# An antibody Fv against a Bacteroidota short chain dehydrogenase

A glutamine on one strand of the target, a short chain dehydrogenase from Bacteroidota, draws hydrogen bonds from both chains of the starting antibody Fv. Every structure and binding effect described here is predicted by computation, not measured.

Target sequence: MKSALITGANNSIGFEVARALLKRGYFVFLGSRNLENGLKAVEKLKSDGLTKVEAVQLDVTDEFSIKAAHEH

Starting Fv: VH: QVQLKESGPGLVQPSQTLSLTCTVSGFSITFDSVNWVRQATGRGLEWMGGVSVFDFKEYNSALKSRLTITRDTSKSQVFLKMHSLQSEDTATYYCARAPGTRTSVGNYFVAWGQGTTVTVSS VL: DIQMTQSPASLSASLGETVTIECRASEDIKKFLAWYQQKPGKSPQLLIYNANKLETGVPSRFSGSGSGTQYSLKINSLQSEDVASYFCQHYYSIPPTFGGGTKLELK

Computed backbone of the complex, before any changes:
């Protein structure tokens, strides 16, 4: 399974990276300190038909970061 | 059936290091988060920290300087190590699962272990 | 950190009564609130999440309400198995924090 963790997805760069990974078949986790912000970003992506995305609450800033993994 | 079970020593001396293991079944710790919560006898609950997706770790700031949480996904185990124990660390220690994708997300605890009591000798 | 204040600290009630436990957050937690029951000698168990959503398997005599900084847990038609301590907990931000608990006893 291909998966990624993105922080800063509620800004334009992080959000578009999340969208691109979803289109490439990744399952994407959106990490944010404020759960409401993470859920809003997930809702927006799901409304665009990109459904393999979930929020996760992490003690992170809103700066963009990305981690990716490939697990069979 | 989701299960979590804590194990470790029941008695520890002051200044020593506490090592606890949480063994889980019925869910994958690769992506789900497992958290440690403790409760002193007759007192409230204190979230200590947890480990989640991509090995991301969070710690209660009051404990961060002496607390390490790690995991071994191949063994379905999560570990707690806490240095410099004092009498105030006497408590029941729980590991608990926070939810992922089913109904909601966030650091609330849908399944709890039975707890393990740790006494720091006086 | 967000502080959670529970009241009352202890409560005695008779079988069949309706009881209400209050929980106040030091800031708006946007209904990111859970309630737990801890029976004597047992670990906590989730009752309610998102302020008013009943966890699977929890009796319908339990209900939650509230918004902003004020939340309540209500137990209708109290039963003997409801003797426990009850805790609220926010998860709006990190760290999640718990109320001090309410110990419920039968008269």
């Amino acid at each position: 399974m291909k998966s990624a963790l993105i922080t800063g997805a509620n800004n334009s760069i992080g959000f578009e990276v999340a969208r691109a990974l979803l289109k490439r078949g990744y399952f994407v986790f959106l990490g944010s300190r404020n759960l409401e912000n993470g859920l809003k970003a997930v809702e927006k992506l799901k409304s665009d038909g990109l459904t393999k995305v979930e929020a996760v609450q992490l003690d992170v800033t809103d700066e963009f970061s990305i981690k990716a993994a490939h697990e069979h | 059936q989701v299960q979590l079970k804590e194990s470790g020593p029941g008695l520890v001396q002051p200044s020593q290091t506490l090592s606890l293991t949480c063994t889980v079944s019925g869910f994958s710790i690769t992506f789900d988060s497992v958290n440690w919560v403790r409760q002193a006898t007759g007192r409230g609950l204190e979230w200590m920290g947890g480990v989640s997706v991509f090995d991301f770790k969070e710690y209660n700031s009051a404990l961060k300087s002496r607390l390490t949480i790690t995991r071994d996904t191949s063994k379905s185990q999560v570990f707690l190590k806490m240095h410099s124990l004092q009498s105030e660390d006497t408590a029941t220690y729980y590991c608990a699962r926070a939810p992922g994708t089913r109904t909601s997300v966030g650091n609330y605890f849908v399944a709890w272990g039975q707890g393990t009591t740790v006494t720091v000798s006086s | 950190d967000i502080q959670m204040t529970q009241s009352p600290a202890s409560l005695s009630a008779s079988l069949g009564e309706t009881v209400t436990i209050e929980c106040r957050a030091s800031e708006d937690i946007k209904k990111f609130l859970a309630w737990y029951q801890q029976k004597p000698g047992k670990s906590p168990q989730l009752l309610i999440y998102n302020a008013n959503k009943l966890e699977t398997g929890v009796p319908s005599r339990f209900s939650g309400s509230g918004s902003g900084t004020q939340y309540s847990l209500k137990i209708n038609s109290l039963q003997s198995e409801d003797v426990a301590s009850y805790f609220c907990q926010h998860y709006y931000s990190i760290p999640p924090t718990f109320g001090g608990g309410t110990k419920l006893e039968l008269k």

Binder residues are marked HC (heavy chain) or LC (light chain), and unmarked residues belong to the target. Numbering runs sequentially along each chain, not by an antibody scheme.

The glutamine is Gln57. To one side, CDR-H2 covers a largely nonpolar patch around Leu5 and Phe29. To the other, the light chain and CDR-H3 meet a helix bearing Leu35, Glu36 and Leu39. Each trial is compared with the parent sequence, the best design up to that point.

## CDR-H2 and the target's strands

With glycine in place of HC Ser52 and tryptophan in place of HC Phe54, is binding tightened or loosened? Loosened, by the look of the prediction, and the parent sequence stays. HC Ser52 only grazes Leu58, but HC Phe54 nestles among Ser3, Ala4, Leu5, Phe29, Lys67, Ala68 and Ala69. The variant has no reliable pose. Tryptophan may be too bulky, though glycine could also unsettle the loop.

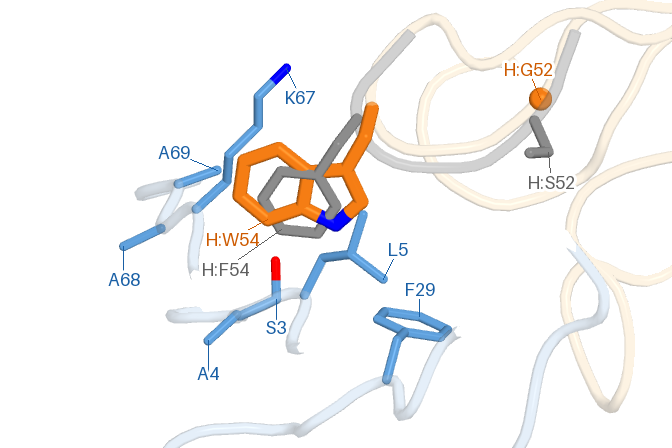
Tryptophan in place of HC Phe54 and glycine in place of HC Ser52 near Leu5, Phe29 and Lys67, with old side chains gray, new ones orange and target residues blue. These views use one predicted model apiece and draw its polar contacts as dashes; the description keeps to bonds found in a majority of the models.

Does asparagine in place of HC Glu58 impair binding? No, it greatly improves predicted binding, and the edit enters the parent sequence. Asparagine keeps the glutamate's contact with Leu58 and its hydrogen bond to the Asp59 backbone, and adds a bond to the Gln57 backbone. Nearby, HC Phe56 gains Asp59, HC Asn107 bonds further to Gln57, and LC Ile94 bonds to Arg33. Removing a negative charge beside acidic Asp59 plausibly helps.

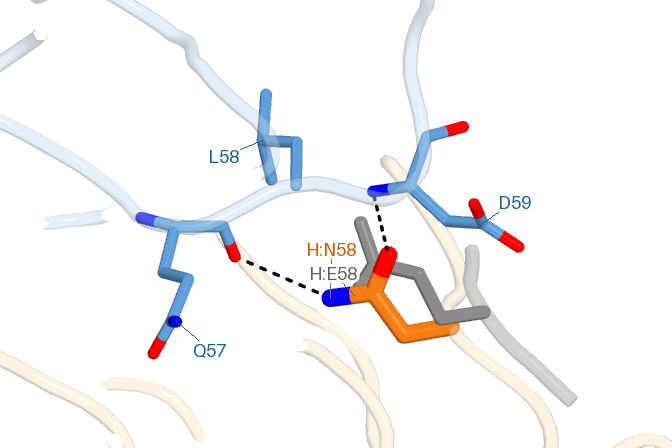
Asparagine in place of HC Glu58, beside Gln57, Leu58 and Asp59.

## CDR-H1, CDR-H3 and the helix

How does glutamate in place of HC Thr30, with proline in place of HC Val105, change affinity? It probably raises it, by the prediction, and both edits are carried forward. In the parent sequence the valine touches Ala55; proline reaches Leu39 as well and may stiffen the loop. The glutamate turns a faint contact with Glu71 into a meeting of like charges. Proline therefore looks the likelier contributor, though neither edit is tested alone.

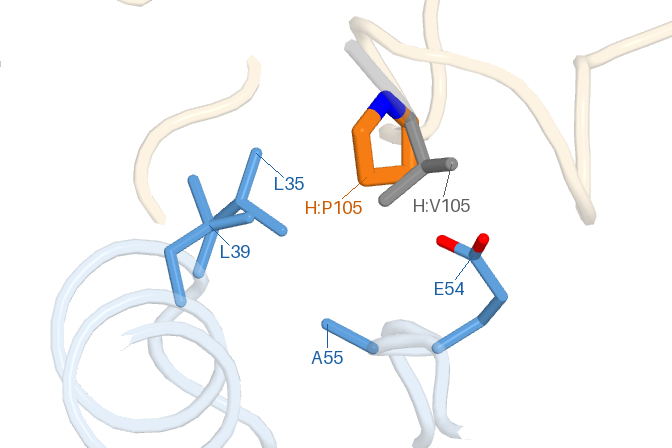
Proline in place of HC Val105, near Leu35, Leu39, Glu54 and Ala55.

With tyrosine in place of HC Phe31, arginine in place of HC Asn58 and leucine in place of HC Asn107, is binding tightened or loosened? Much loosened, in the model, so none is kept. Tyrosine meets Met1 and Phe29 as phenylalanine does. Arginine bonds to the Gln57 backbone instead of the Asp59 backbone, while leucine gives up the hydrogen bonds to Gln57 and hardly reaches it. The contacts of HC Phe56 with Asp59 and LC Ile94 with Arg33 also lapse, suggesting a disturbed polar network.

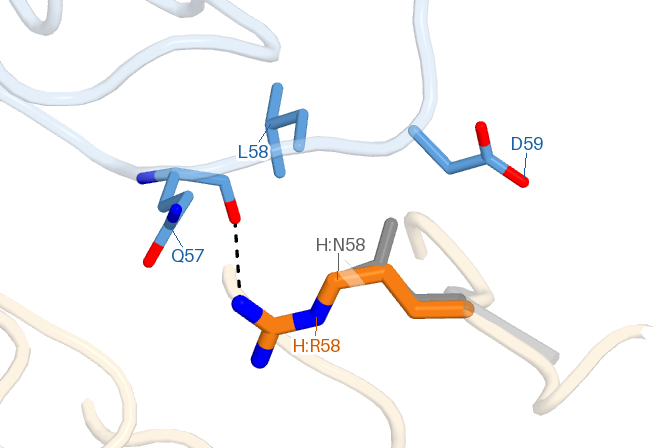
Arginine in place of HC Asn58, beside Gln57, Leu58 and Asp59.

Does serine in place of HC Pro105, with tryptophan in place of LC Tyr92, impair binding? Yes, predicted binding is impaired, and the parent sequence stands. Serine trades nonpolar contact with Leu39 and Ala55 for a hydrogen bond to the Ala55 backbone. Tryptophan lies against Asn34 and Glu36 but lacks the tyrosine's bonds to Asn34 and the Leu35 backbone, and LC Lys30 stops resting against Glu36. Either edit could weaken the hold on the helix.

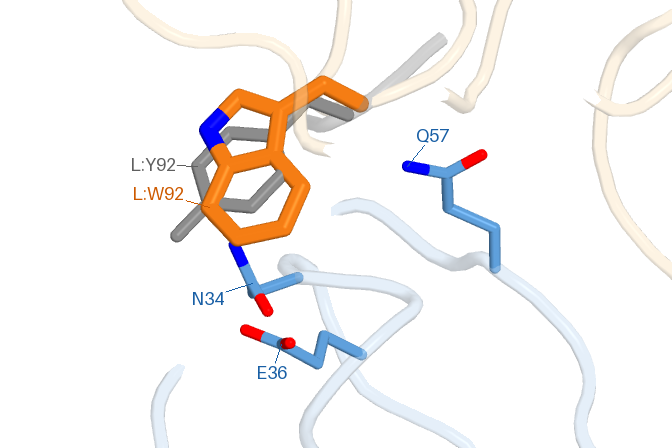
Tryptophan in place of LC Tyr92, near Asn34, Glu36 and Gln57.

## The Leu5 pocket and CDR-L3

How does tyrosine in place of HC Phe54, with alanine in place of LC Ser93, change affinity? It probably lowers predicted affinity, and neither edit is kept. Alanine, like serine, just brushes Arg33 and Gln57. Tyrosine retains most of the ring's contacts and adds hydrogen bonds to Ser3 and the Ala4 backbone. These may not repay the cost of taking a hydroxyl out of water.

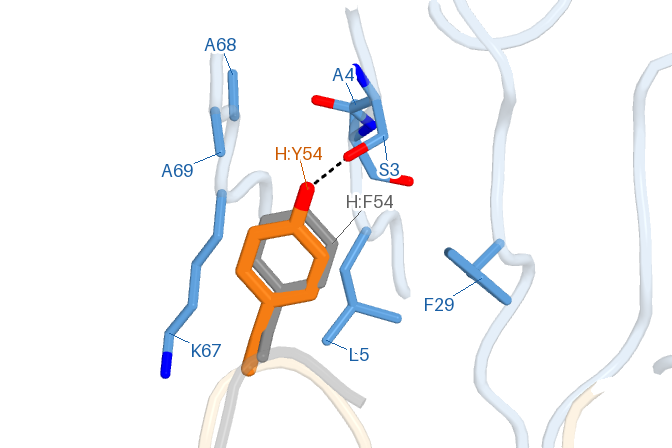
Tyrosine in place of HC Phe54, among Ser3, Ala4, Leu5 and Lys67.

With alanine in place of HC Phe54 and valine in place of LC Tyr91, is binding tightened or loosened? Greatly loosened, the prediction says, and both are dropped. Alanine loses Ser3, Ala4 and Ala68, and valine loses Leu35. Other contacts shift: HC Pro105 leaves Leu39, while HC Arg102 gains a salt bridge to Glu54. That gain apparently cannot offset the removal of aromatic rings from both sides of the site.

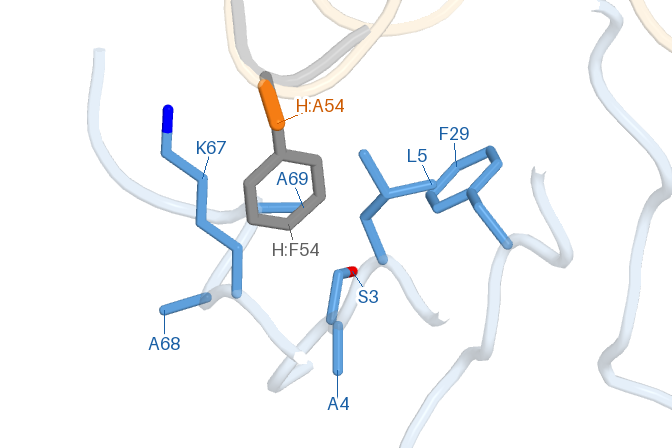
Alanine in place of HC Phe54, near Leu5, Lys67 and Ala69.

Does phenylalanine in place of HC Arg102, with glutamine in place of LC Ser93, impair binding? No; predicted binding is left about intact, and the parent sequence is retained. Old and new side chains alike only skim the target, HC position 102 at Glu54 and LC position 93 around Arg33 and Gln57. Both seem peripheral, and small gains elsewhere, including HC Pro105 reaching Leu35, bring no evident benefit.

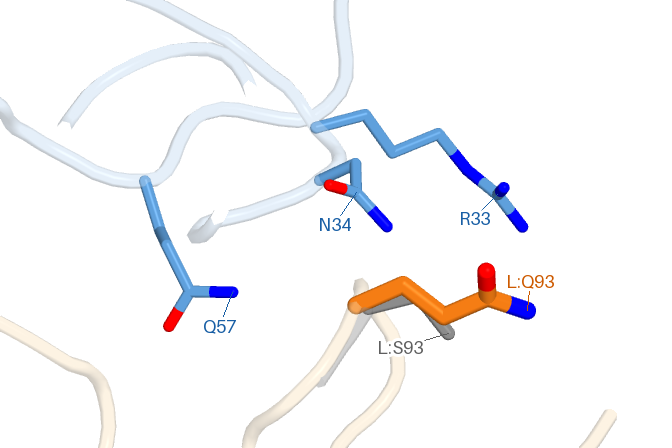
Glutamine in place of LC Ser93, near Arg33, Asn34 and Gln57.

## Around Leu58, Asp59 and Phe29

How do arginine in place of HC Phe56, glutamate in place of HC Asn58 and isoleucine in place of HC Thr101 change affinity? They probably lower it sharply, by the computation, and are discarded. In the parent sequence, the ring covers Leu58, Asp59 and Val60, the asparagine bonds to the Asp59 backbone, and the threonine touches Phe29. No dependable pose emerges to apportion blame, but the glutamate reverses an earlier favorable edit.

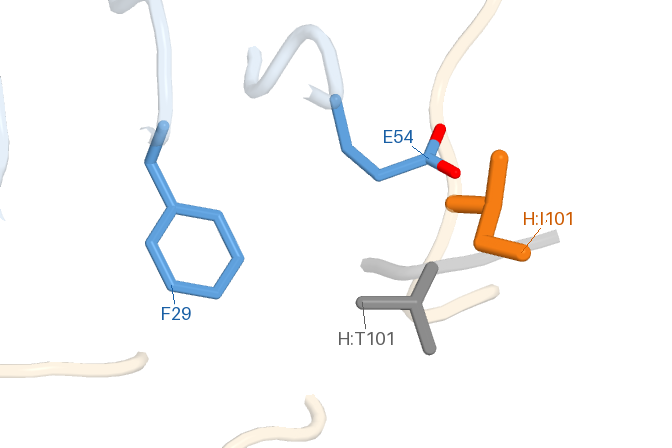
Isoleucine in place of HC Thr101 near Phe29 and Glu54, with the variant laid onto the parent sequence's pose.

With valine in place of HC Phe56, is binding tightened or loosened? Loosened, by the look of the model, so phenylalanine stays. Valine keeps Leu58 but falls short of Asp59 and Val60, and LC Lys30 loses its close fit against Glu36. As the only edit, it suggests that nonpolar character is not enough here without the ring's reach.

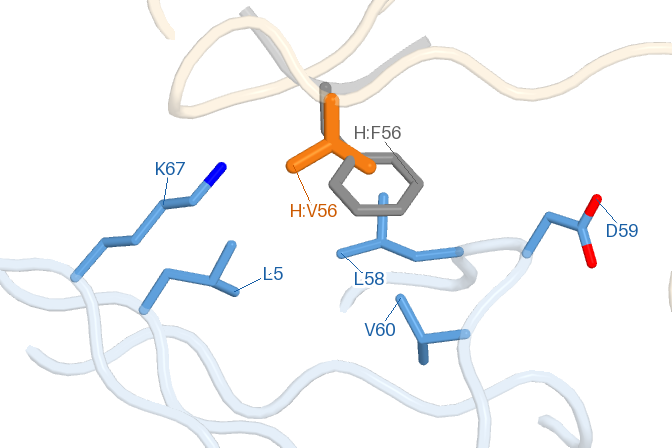
Valine in place of HC Phe56, near Leu58, Asp59 and Val60.

Does leucine in place of HC Phe54 impair binding? Yes, binding is predicted to suffer, and the edit is dropped. Leucine holds Leu5, Lys67 and Ala69 but loses Ser3, Ala4 and Ala68. A new backbone hydrogen bond to Lys67 and a contact between HC Phe56 and Leu5 do not compensate. The flat phenyl ring seems to fill this pocket better.

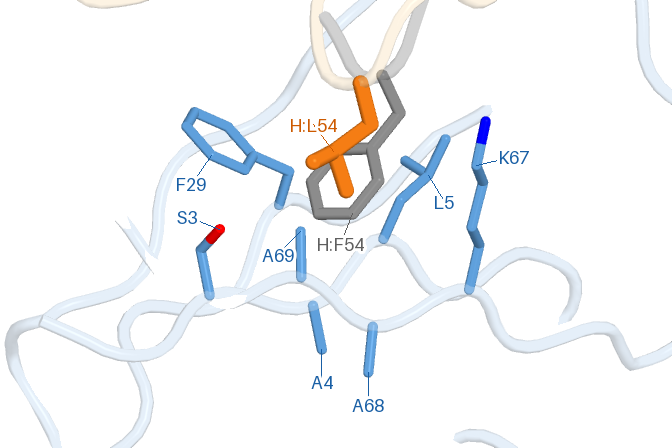
Leucine in place of HC Phe54, among Ser3, Leu5, Lys67 and Ala69.

How do glutamine in place of HC Val53, glutamine in place of HC Asn58 and asparagine in place of LC Tyr91 change affinity? They probably lower predicted affinity a great deal, and the parent sequence holds. Amides replace the side chains that cover Phe29, Val56 and Leu35, while the one bonded to the Asp59 backbone grows longer. Any of these could matter, and the pose is too uncertain to tell.

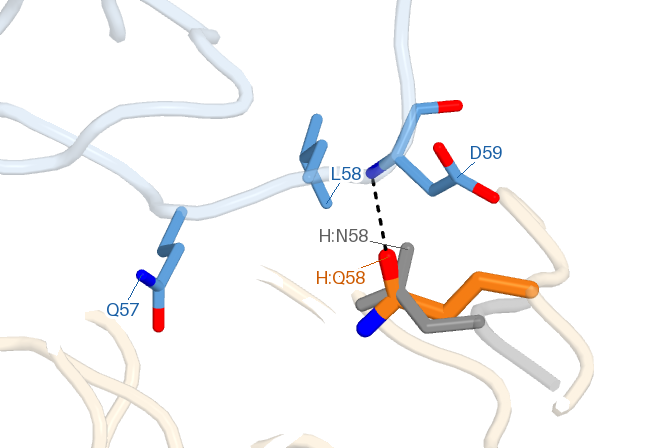
Glutamine in place of HC Asn58, beside Gln57, Leu58 and Asp59.

## The Leu5 pocket and the light chain loops

With tryptophan in place of HC Phe54, valine in place of LC Lys30 and lysine in place of LC Pro95, is binding tightened or loosened? Severely loosened, as modelled, and all are rejected. Valine removes a positive charge next to Glu36, and lysine puts one where proline grazes Arg33. As with the earlier tryptophan, no credible pose results, which fits an overfilled pocket without proving it.

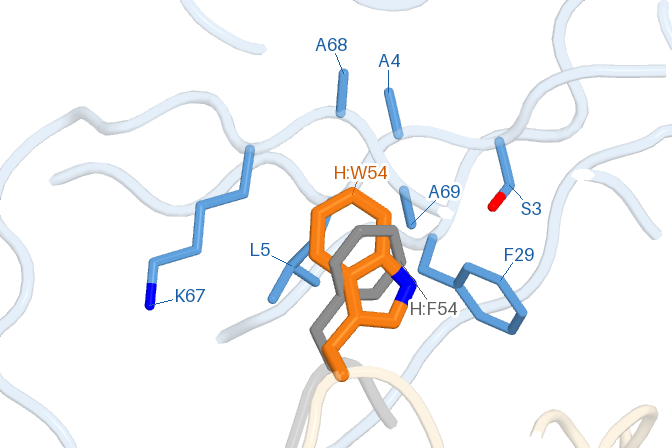
Tryptophan in place of HC Phe54, near Leu5, Phe29 and Lys67.

## The loops around Gln57

Does glycine in place of HC Thr101, with methionine in place of HC Asn107, impair binding? No, it improves predicted binding, and both edits join the parent sequence. Glycine gives up Phe29 but bonds through its backbone to Glu54. Methionine loses the asparagine's side-chain bond to Gln57 yet keeps the backbone bond and the close contact, perhaps because it is more pliable than the leucine tried earlier. LC Tyr92 loses its bond to Gln57, so the contacts do not readily explain the gain.

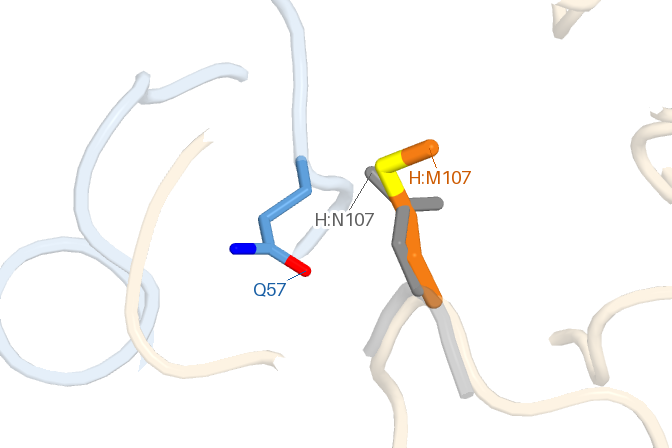
Methionine in place of HC Asn107, beside Gln57.

How does asparagine in place of LC Tyr92 change affinity? It probably leaves predicted affinity about unchanged, and tyrosine is retained. The contacts with Asn34 vanish, the backbone-to-backbone bond with Leu35 survives, and HC Arg102 gains a backbone bond to Glu54. The Leu35 bond, which the tryptophan variant lacks, may matter more than the ring.

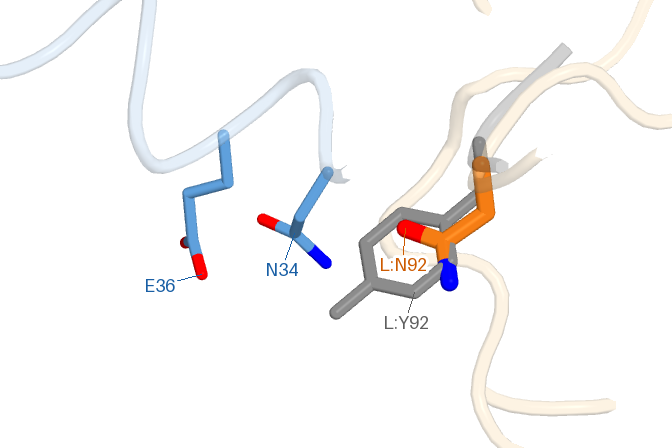
Asparagine in place of LC Tyr92, near Asn34 and Glu36.

With methionine in place of HC Phe56 and isoleucine in place of HC Gly106, is binding tightened or loosened? Much loosened, by the look of the prediction, and neither is adopted. Methionine touches Leu5 and Leu58 but, like valine, misses Asp59 and Val60. Isoleucine presses against Leu35, which glycine only skirts. Despite new contacts elsewhere, HC Gly101 loses Glu54 and HC Pro105 loses Leu39, hinting that the added bulk displaces CDR-H3.

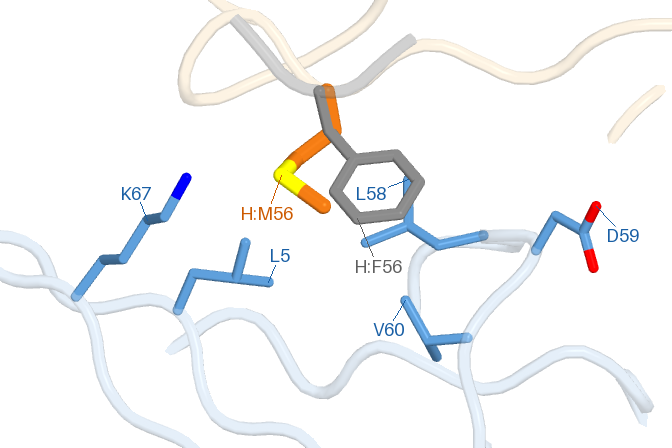
Methionine in place of HC Phe56, near Leu5, Leu58, Asp59 and Val60.

Do isoleucine in place of HC Phe31, serine in place of HC Asn58 and glutamine in place of HC Gly100 impair binding? No, they improve predicted binding, and all are kept. Isoleucine holds Phe29 but lets go of Met1. Serine preserves the bond to the Asp59 backbone and sits snugly against that residue. Where glycine only brushes Glu54, glutamine lies along Val56 and Gln57 and bonds to the Gln57 backbone. HC Gly101 also switches from Glu54 to a backbone pairing with Ala55. Closer engagement of this strand may explain the gain, though no edit can be credited alone.

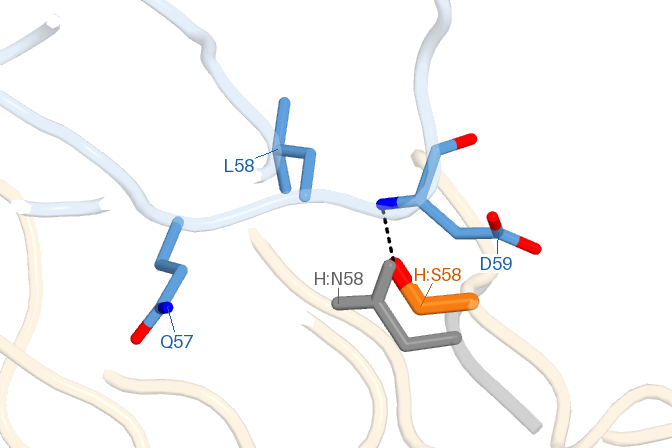
Serine in place of HC Asn58, beside Gln57, Leu58 and Asp59.

## The whole interface

The best design overall carries HC Glu30, HC Ile31, HC Ser58, HC Gln100, HC Gly101, HC Pro105 and HC Met107, with the light chain unchanged. It is predicted to bind far better than the starting Fv, with a confidently modelled interface.

Final Fv: VH: QVQLKESGPGLVQPSQTLSLTCTVSGFSIEIDSVNWVRQATGRGLEWMGGVSVFDFKSYNSALKSRLTITRDTSKSQVFLKMHSLQSEDTATYYCARAPQGRTSPGMYFVAWGQGTTVTVSS VL: DIQMTQSPASLSASLGETVTIECRASEDIKKFLAWYQQKPGKSPQLLIYNANKLETGVPSRFSGSGSGTQYSLKINSLQSEDVASYFCQHYYSIPPTFGGGTKLELK

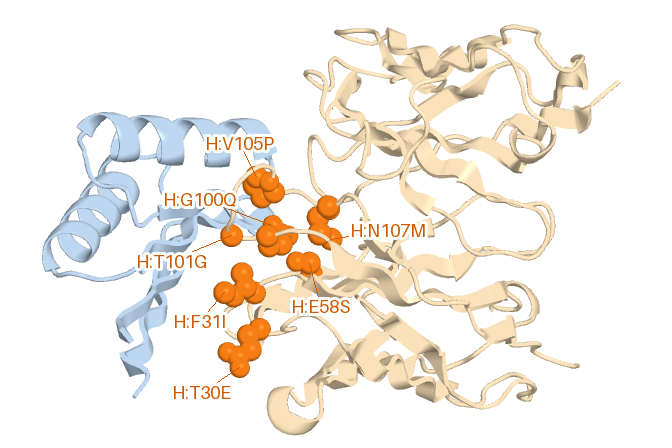
The whole final complex, with the target pale blue, the binder pale orange and side chains that differ from the start as orange spheres.

## What this target wants from a binder

The predictions favor phenylalanine at HC position 54, filling the Leu5 pocket, and at HC position 56, spanning Leu58 to Val60. Smaller aliphatic side chains fall short at both, and designs with tyrosine or tryptophan at HC position 54 also fare worse. Beside them, nonpolar HC Val53 and HC Ile31 cover Phe29.

Along the strand and loop from Ala55 to Asp59, the models favor hydrogen bonds to the target's backbone. HC position 58 does best with a short, neutral, polar side chain such as asparagine or serine. HC Gln100, HC Gly101 and HC Met107 engage the strand, though they arrive only in combined edits.

At the helix, the favored design sets HC Pro105, LC Phe32 and LC Tyr91 against the leucines, LC Lys30 against Glu36, and the LC Tyr92 backbone against Leu35. The predictions argue against glutamate at HC position 58 and, less directly, against other long side chains there, bulk at HC position 106, and trading nonpolar contact for extra hydrogen bonds.